# Side-chain replacements in a minibinder against a HEPN AbiU2-like protein

The target is a HEPN AbiU2-like domain-containing protein from Alphaproteobacteria.

Target sequence: MFPPTFTKAQHLMLLEGMSDLEFARFRYCQEMAGTYLAIGKLEDMLISAMHMCDRVKLKKALGADLDRWSQSLEKKARLQSSTLGSLIKILESHPVAPDDIAYLRWVKDKRDYFIHRLFHEGAWPGLLDVNDCQAMTRRLLAIQLLLARAERNIWSIFERADFVELQRFDEGTLVMNAGMQDVFRPT

Starting binder: MISREEYIENYRQRRKPSPEYAEALDRALDAADEVFDNPDSTDEDRDAALDSFGDFISEHFFIF

All structures and outcomes described here are computed predictions, not measurements.

## Helices 2 and 3 and the C-terminal tail

The first trial changes binder Asp37 to Asn in helix 2 and Arg46 to Ile in helix 3. Neither has assignable contacts, since the starting design, the initial incumbent, cannot be placed reliably on the target. The pair is predicted to be detrimental to binding. The variant is also unplaced, so contacts offer no explanation.

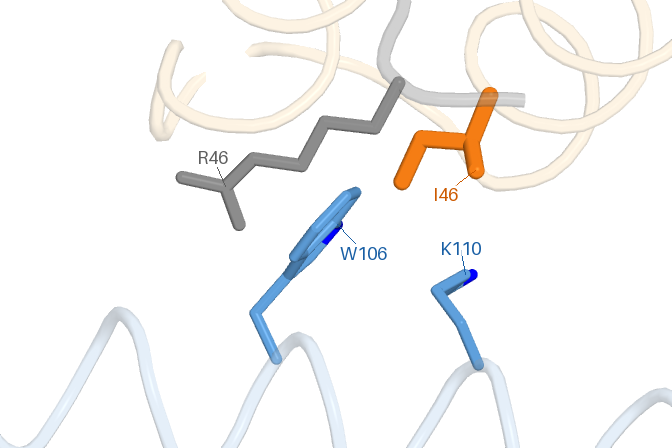
Arg46 to Ile near target Trp106 and Lys110, with the old side chain gray, the new one orange and target residues blue. The close-ups each come from a single predicted structure, whose polar contacts are dashed; the discussion ignores those that don't recur across predictions.

Trial 2 changes Phe62 to Leu in the binder's tail, again without known partners. The replacement seems to do nothing for predicted binding, and the binding mode stays unresolved.

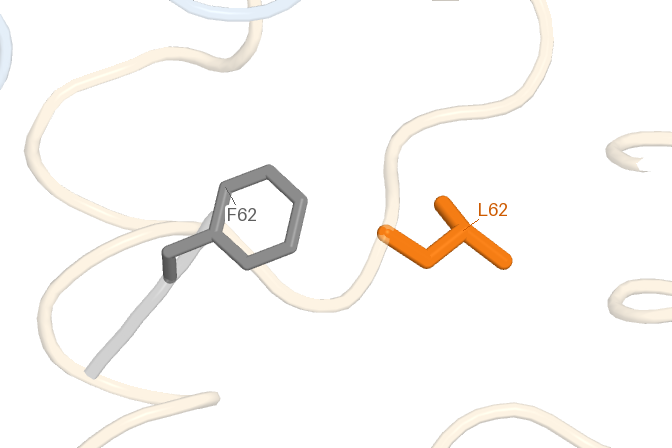
Phe62 to Leu, with the old binder superposed on the new pose and no target residue near enough to draw.

Trial 3 combines Leu29 to Tyr in helix 2 with Gly54 to Leu in helix 3, both lacking defined contacts. Together they lower predicted affinity. Added bulk may be responsible, but no dependable complex supports that inference.

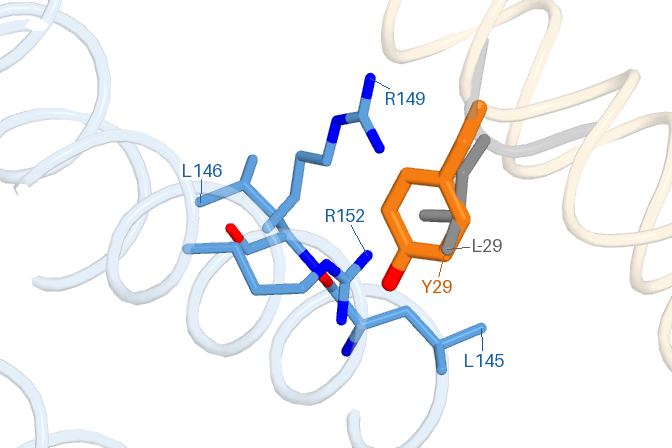
Leu29 to Tyr near target Leu145, Leu146, Arg149 and Arg152.

Trial 4 changes Asp43 to Lys in helix 3 and Phe61 to Trp in the tail, whose partners are likewise undefined. The computed result is a probable wash. Placement remains uncertain, and the starting design stays the incumbent.

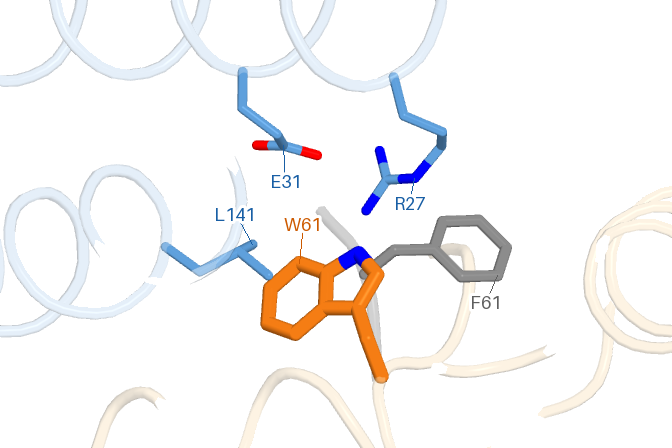
Phe61 to Trp near target Arg27, Glu31 and Leu141.

## Helix 1 and its neighbouring helices

Trial 5 changes Arg4 to Lys in binder helix 1, where the arginine has no established partner. The variant is predicted to bind better and becomes the incumbent. A defined complex emerges, with Lys4 hydrogen-bonding to the backbone of target Met18 and resting against target Phe23. Since the charge is conserved, lysine's slimmer tip may simply fit better.

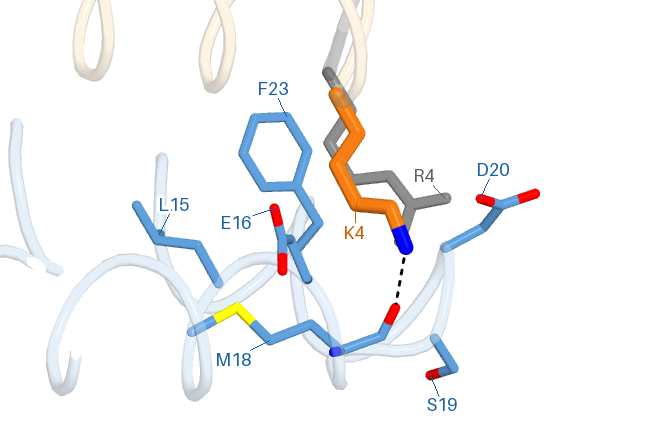
Arg4 to Lys near target Glu16, Met18 and Phe23.

Trial 6 changes binder Ile8 to Val and Leu29 to Arg. The isoleucine lies against target Leu15 and Glu16, and the leucine against target Leu145. With both installed, the design is expected to be a superior binder, and both are carried forward. Val8 keeps the same partners, while Arg29 sits near target Arg152, normally an unfavourable pairing. Binder Lys4 gains a hydrogen bond to the backbone of target Glu16, and binder Leu50 meets target Trp106. Better overall seating may explain the gain, which cannot be assigned to either replacement.

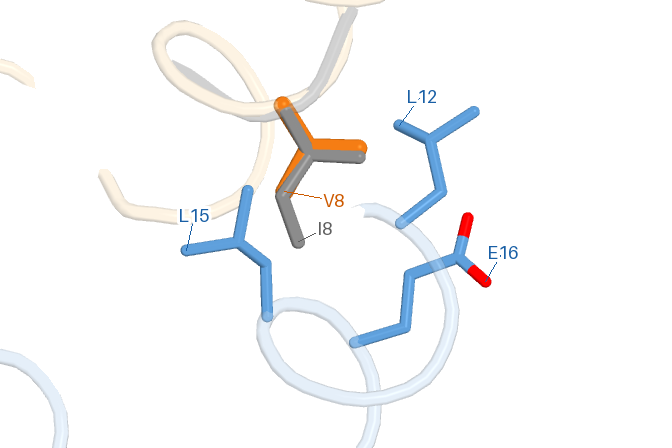
Ile8 to Val near target Leu12, Leu15 and Glu16.

Trial 7 alters each binder helix: Val8 to Trp, Leu25 to Tyr and Ser58 to Gln. The valine touches target Leu15 and Glu16, the serine touches target Arg138, and the leucine has no consistent partner. The set is predicted to be strongly detrimental relative to the incumbent. The defined binding mode disappears, perhaps because tryptophan overfills valine's space, although the other replacements could contribute.

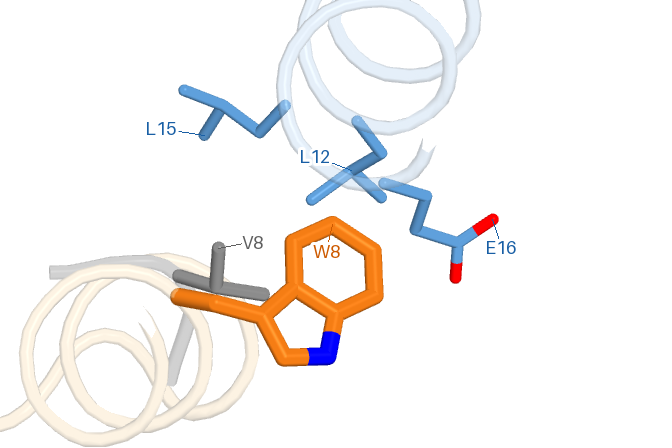
Val8 to Trp near target Leu12, Leu15 and Glu16.

## Helix 3 and its flanking segments

Trial 8 changes binder Gly54 to Ala, where the glycine only grazes target Arg138 and Ala142. The change seems to make no difference to predicted binding. The new methyl group packs against target Ala142, but binder Asp47 loses its hydrogen bond to target Trp106, and binder Leu50 leaves target Lys110. These effects may cancel, and glycine stays.

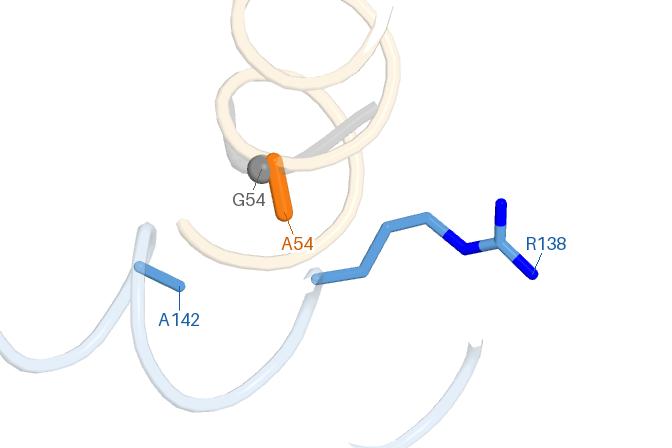
Gly54 to Ala near target Arg138 and Ala142.

Trial 9 changes the binder's terminal Phe64 to Arg. The phenylalanine rests on target Thr187 and hydrogen-bonds to it through its own backbone. The replacement leaves predicted affinity essentially unchanged and is not kept. Arg64 forms a salt bridge with target Glu31, apparently an even exchange.

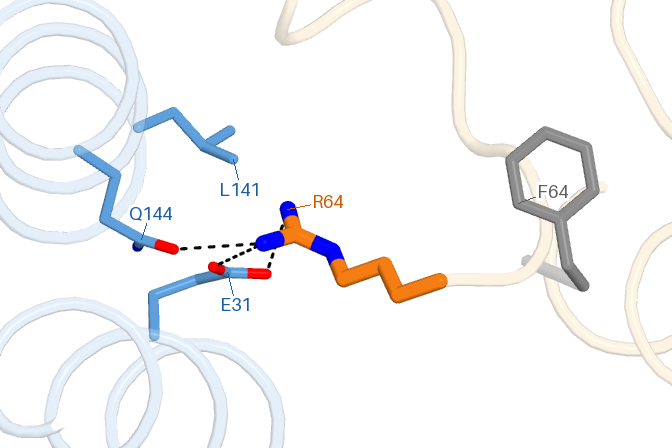
Phe64 to Arg near target Glu31, Leu141 and Gln144, with the old binder superposed on the new pose.

Trial 10 combines binder Asp43 to Phe, Phe53 to Glu and Phe64 to Arg. The old residues touch target Trp106, Leu145 and Thr187, respectively. The prediction is a large improvement, and this variant becomes the incumbent. Phe43 spreads across target Ala102, Tyr103 and Trp106, Glu53 still touches target Leu145, and Arg64 has no lasting partner. Binder Leu50 moves from target Trp106 to Leu145, binder Asp47 trades its hydrogen bond to target Trp106 for packing, and binder Asp37 loses a salt bridge to target Arg149. Covering an aromatic patch with a ring instead of a carboxylate plausibly helps, though this trial does not isolate that effect.

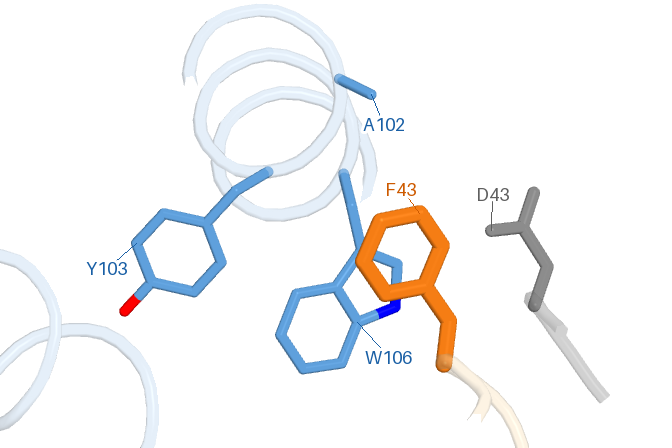
Asp43 to Phe near target Ala102, Tyr103 and Trp106.

Trial 11 changes Ala22 to Leu, at a helix 2 position without stable target contact. The variant is predicted to bind about as well as the incumbent and is set aside. Leucine also finds no partner, suggesting that the position lies outside the interface.

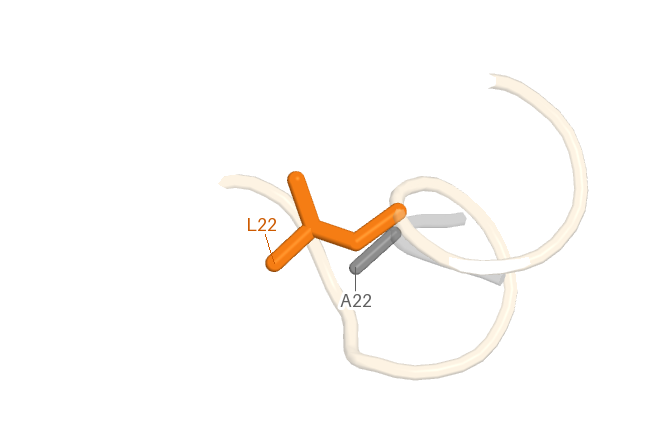
Ala22 to Leu, with no target residue near enough to draw.

Trial 12 changes binder Glu53 to Pro and Phe62 to Leu. The glutamate lies against target Leu145, while the phenylalanine makes no persistent contact. The result is expected to be a far inferior binder. Pro53 still touches target Leu145 and Leu62 stays free, but binder Tyr11, Asp47 and Leu50 lose their packing against target Leu15, Trp106 and Leu145, respectively. Other contacts appear, including the salt bridge from binder Asp37 to target Arg149. Proline, lacking a backbone hydrogen-bond donor, probably distorts helix 3. The earlier neutral result for Leu62 fits this reading, but comes from an unplaced design.

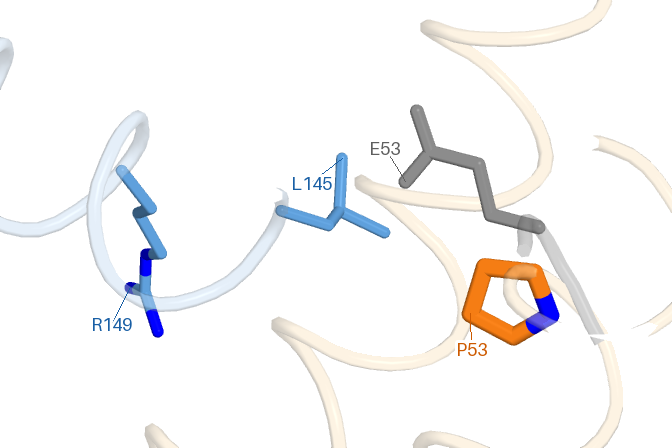
Glu53 to Pro near target Leu145 and Arg149.

Trial 13 changes binder Phe43 to Leu and Phe62 to Met. Only the former engages the target steadily, at Ala102, Tyr103 and Trp106. In the model, the pair is strongly detrimental to binding. Leu43 retains only target Trp106, and Met62 remains unengaged. The reduced coverage likely matters, as may a renewed approach of binder Arg29 to target Arg152.

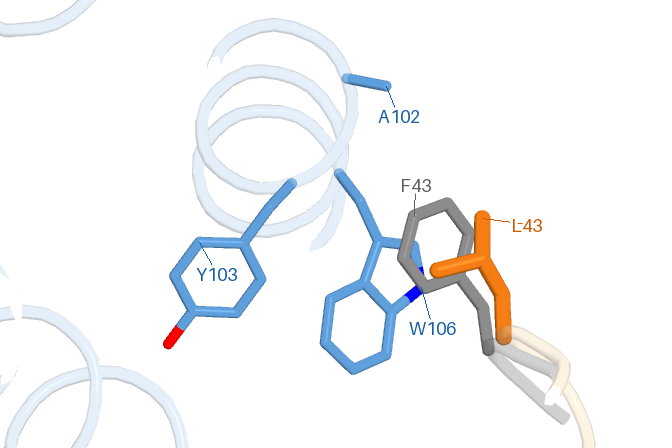
Phe43 to Leu near target Ala102, Tyr103 and Trp106.

## The charged residues of helix 1

Trial 14 changes binder Lys4 to Leu and Arg12 to Tyr. The lysine hydrogen-bonds to the backbone of target Glu16 and Met18 and touches target Phe23. The arginine forms a salt bridge with target Glu16, lies against target Leu12 and bonds through its backbone to target Lys8. The changes seem to hurt predicted binding severely. The binder shifts, with Leu4 against target Leu15 and Glu16. Tyr12 meets target Pro4, Phe6, Lys8 and His11, hydrogen-bonding to the histidine and the phenylalanine's backbone. Binder Met1 and Tyr7 lose packing, suggesting that the original polar contacts hold helix 1 in register.

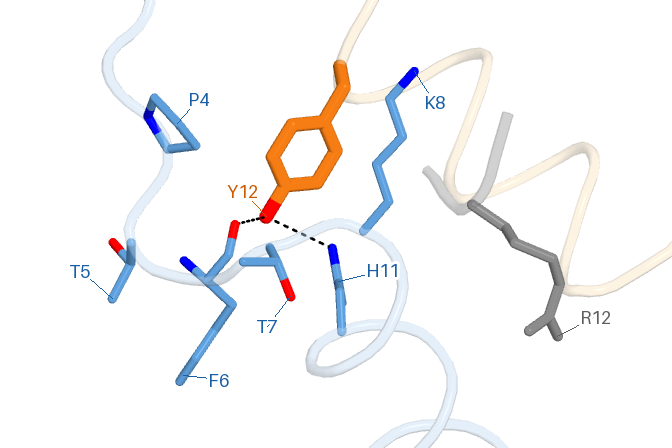
Arg12 to Tyr near target Pro4, Phe6, Lys8 and His11, with the old binder superposed on the new pose.

## The target-facing side of helix 3

Trial 15 changes binder Gly54 to Trp, Ser58 to Lys and Arg64 to Leu. The glycine brushes target Leu141 and Leu145, the serine brushes target Arg138 and Leu141, and the arginine has no regular partner. The combination sharply lowers predicted affinity, and no reliable complex remains. Tryptophan may wedge the helices apart, and lysine may repel target Arg138, but their effects cannot be separated.

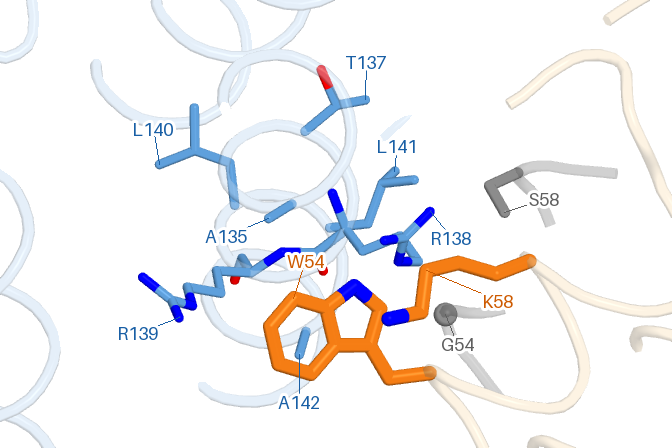
Gly54 to Trp and Ser58 to Lys near target Arg138, Leu141 and Ala142, with the variant superposed on the earlier design's pose.

Trial 16 changes only binder Phe43 to Val, replacing the ring that covers target Ala102, Tyr103 and Trp106. The computed outcome is a probable impairment. Val43 reaches only target Trp106, and binder Asp47 loses its packing there, although binder Phe36 now touches target Tyr103. Like leucine, valine appears unable to span this patch.

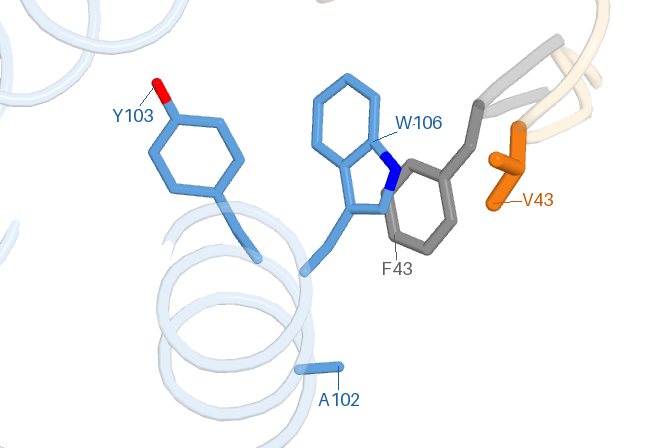
Phe43 to Val near target Ala102, Tyr103 and Trp106.

Trial 17 changes binder Gly54 to Ala and Asp55 to Glu. The glycine skims target Leu141 and Leu145, and the aspartate only just reaches target Arg138. The variant is predicted to bind better than the incumbent and replaces it. Ala54 packs against target Leu141 and Ala142, and Glu55 forms a salt bridge with target Arg138. Binder Ile57 gains contact with target Leu141, while binder Tyr11 leaves target Leu15. Glutamate's longer reach plausibly helps, but alanine's neutral result belongs to an earlier incumbent, so either replacement may contribute.

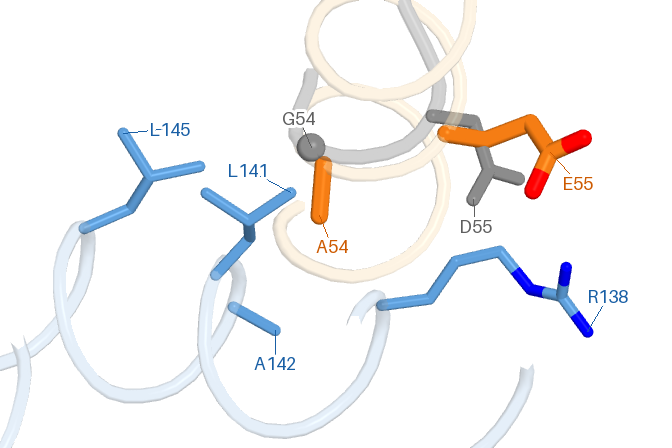
Gly54 to Ala and Asp55 to Glu near target Arg138, Leu141, Ala142 and Leu145.

## The whole interface

The best design carries Lys4, Val8, Arg29, Phe43, Glu53, Ala54, Glu55 and Arg64. Its interface is confidently modelled, and it is predicted to bind far better than the start.

Final sequence: MISKEEYVENYRQRRKPSPEYAEALDRARDAADEVFDNPDSTFEDRDAALDSEAEFISEHFFIR

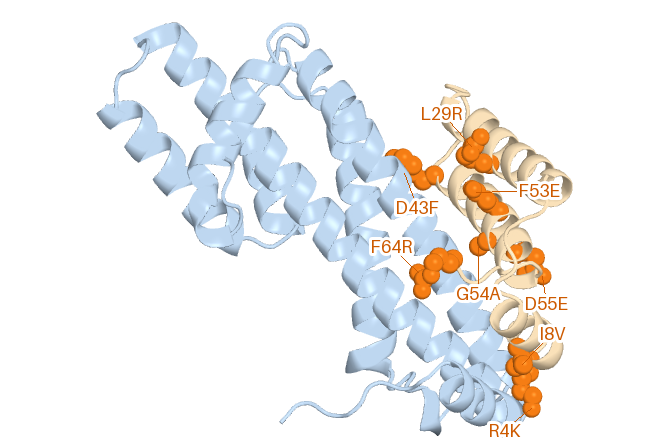
The final complex, with the target pale blue, the binder pale orange and side chains differing from the start as orange spheres.

The predictions favour a binder anchored in two regions. On helix 1, they favour lysine at position 4 to reach the target's backbone, a compact hydrophobic residue at 8, and retaining Arg12 opposite target Glu16, alongside the packing of binder Tyr7 and Tyr11. On helix 3, they favour phenylalanine at 43 for target Tyr103 and Trp106, a small residue at 54, and glutamate at 55 for target Arg138. Binder Leu50 and Ile57 cover the target's leucine-rich surface, while binder Asp33 and Glu53 pair with target Arg149 and binder Asp47 with target Lys110, though these contacts are not tested individually.

The predictions disfavour smaller aliphatic residues at 43. With less certainty, because the evidence comes from combined replacements, they also disfavour bulky residues at 8 or 54, proline within helix 3, and removal of the charged side chains at 4 and 12.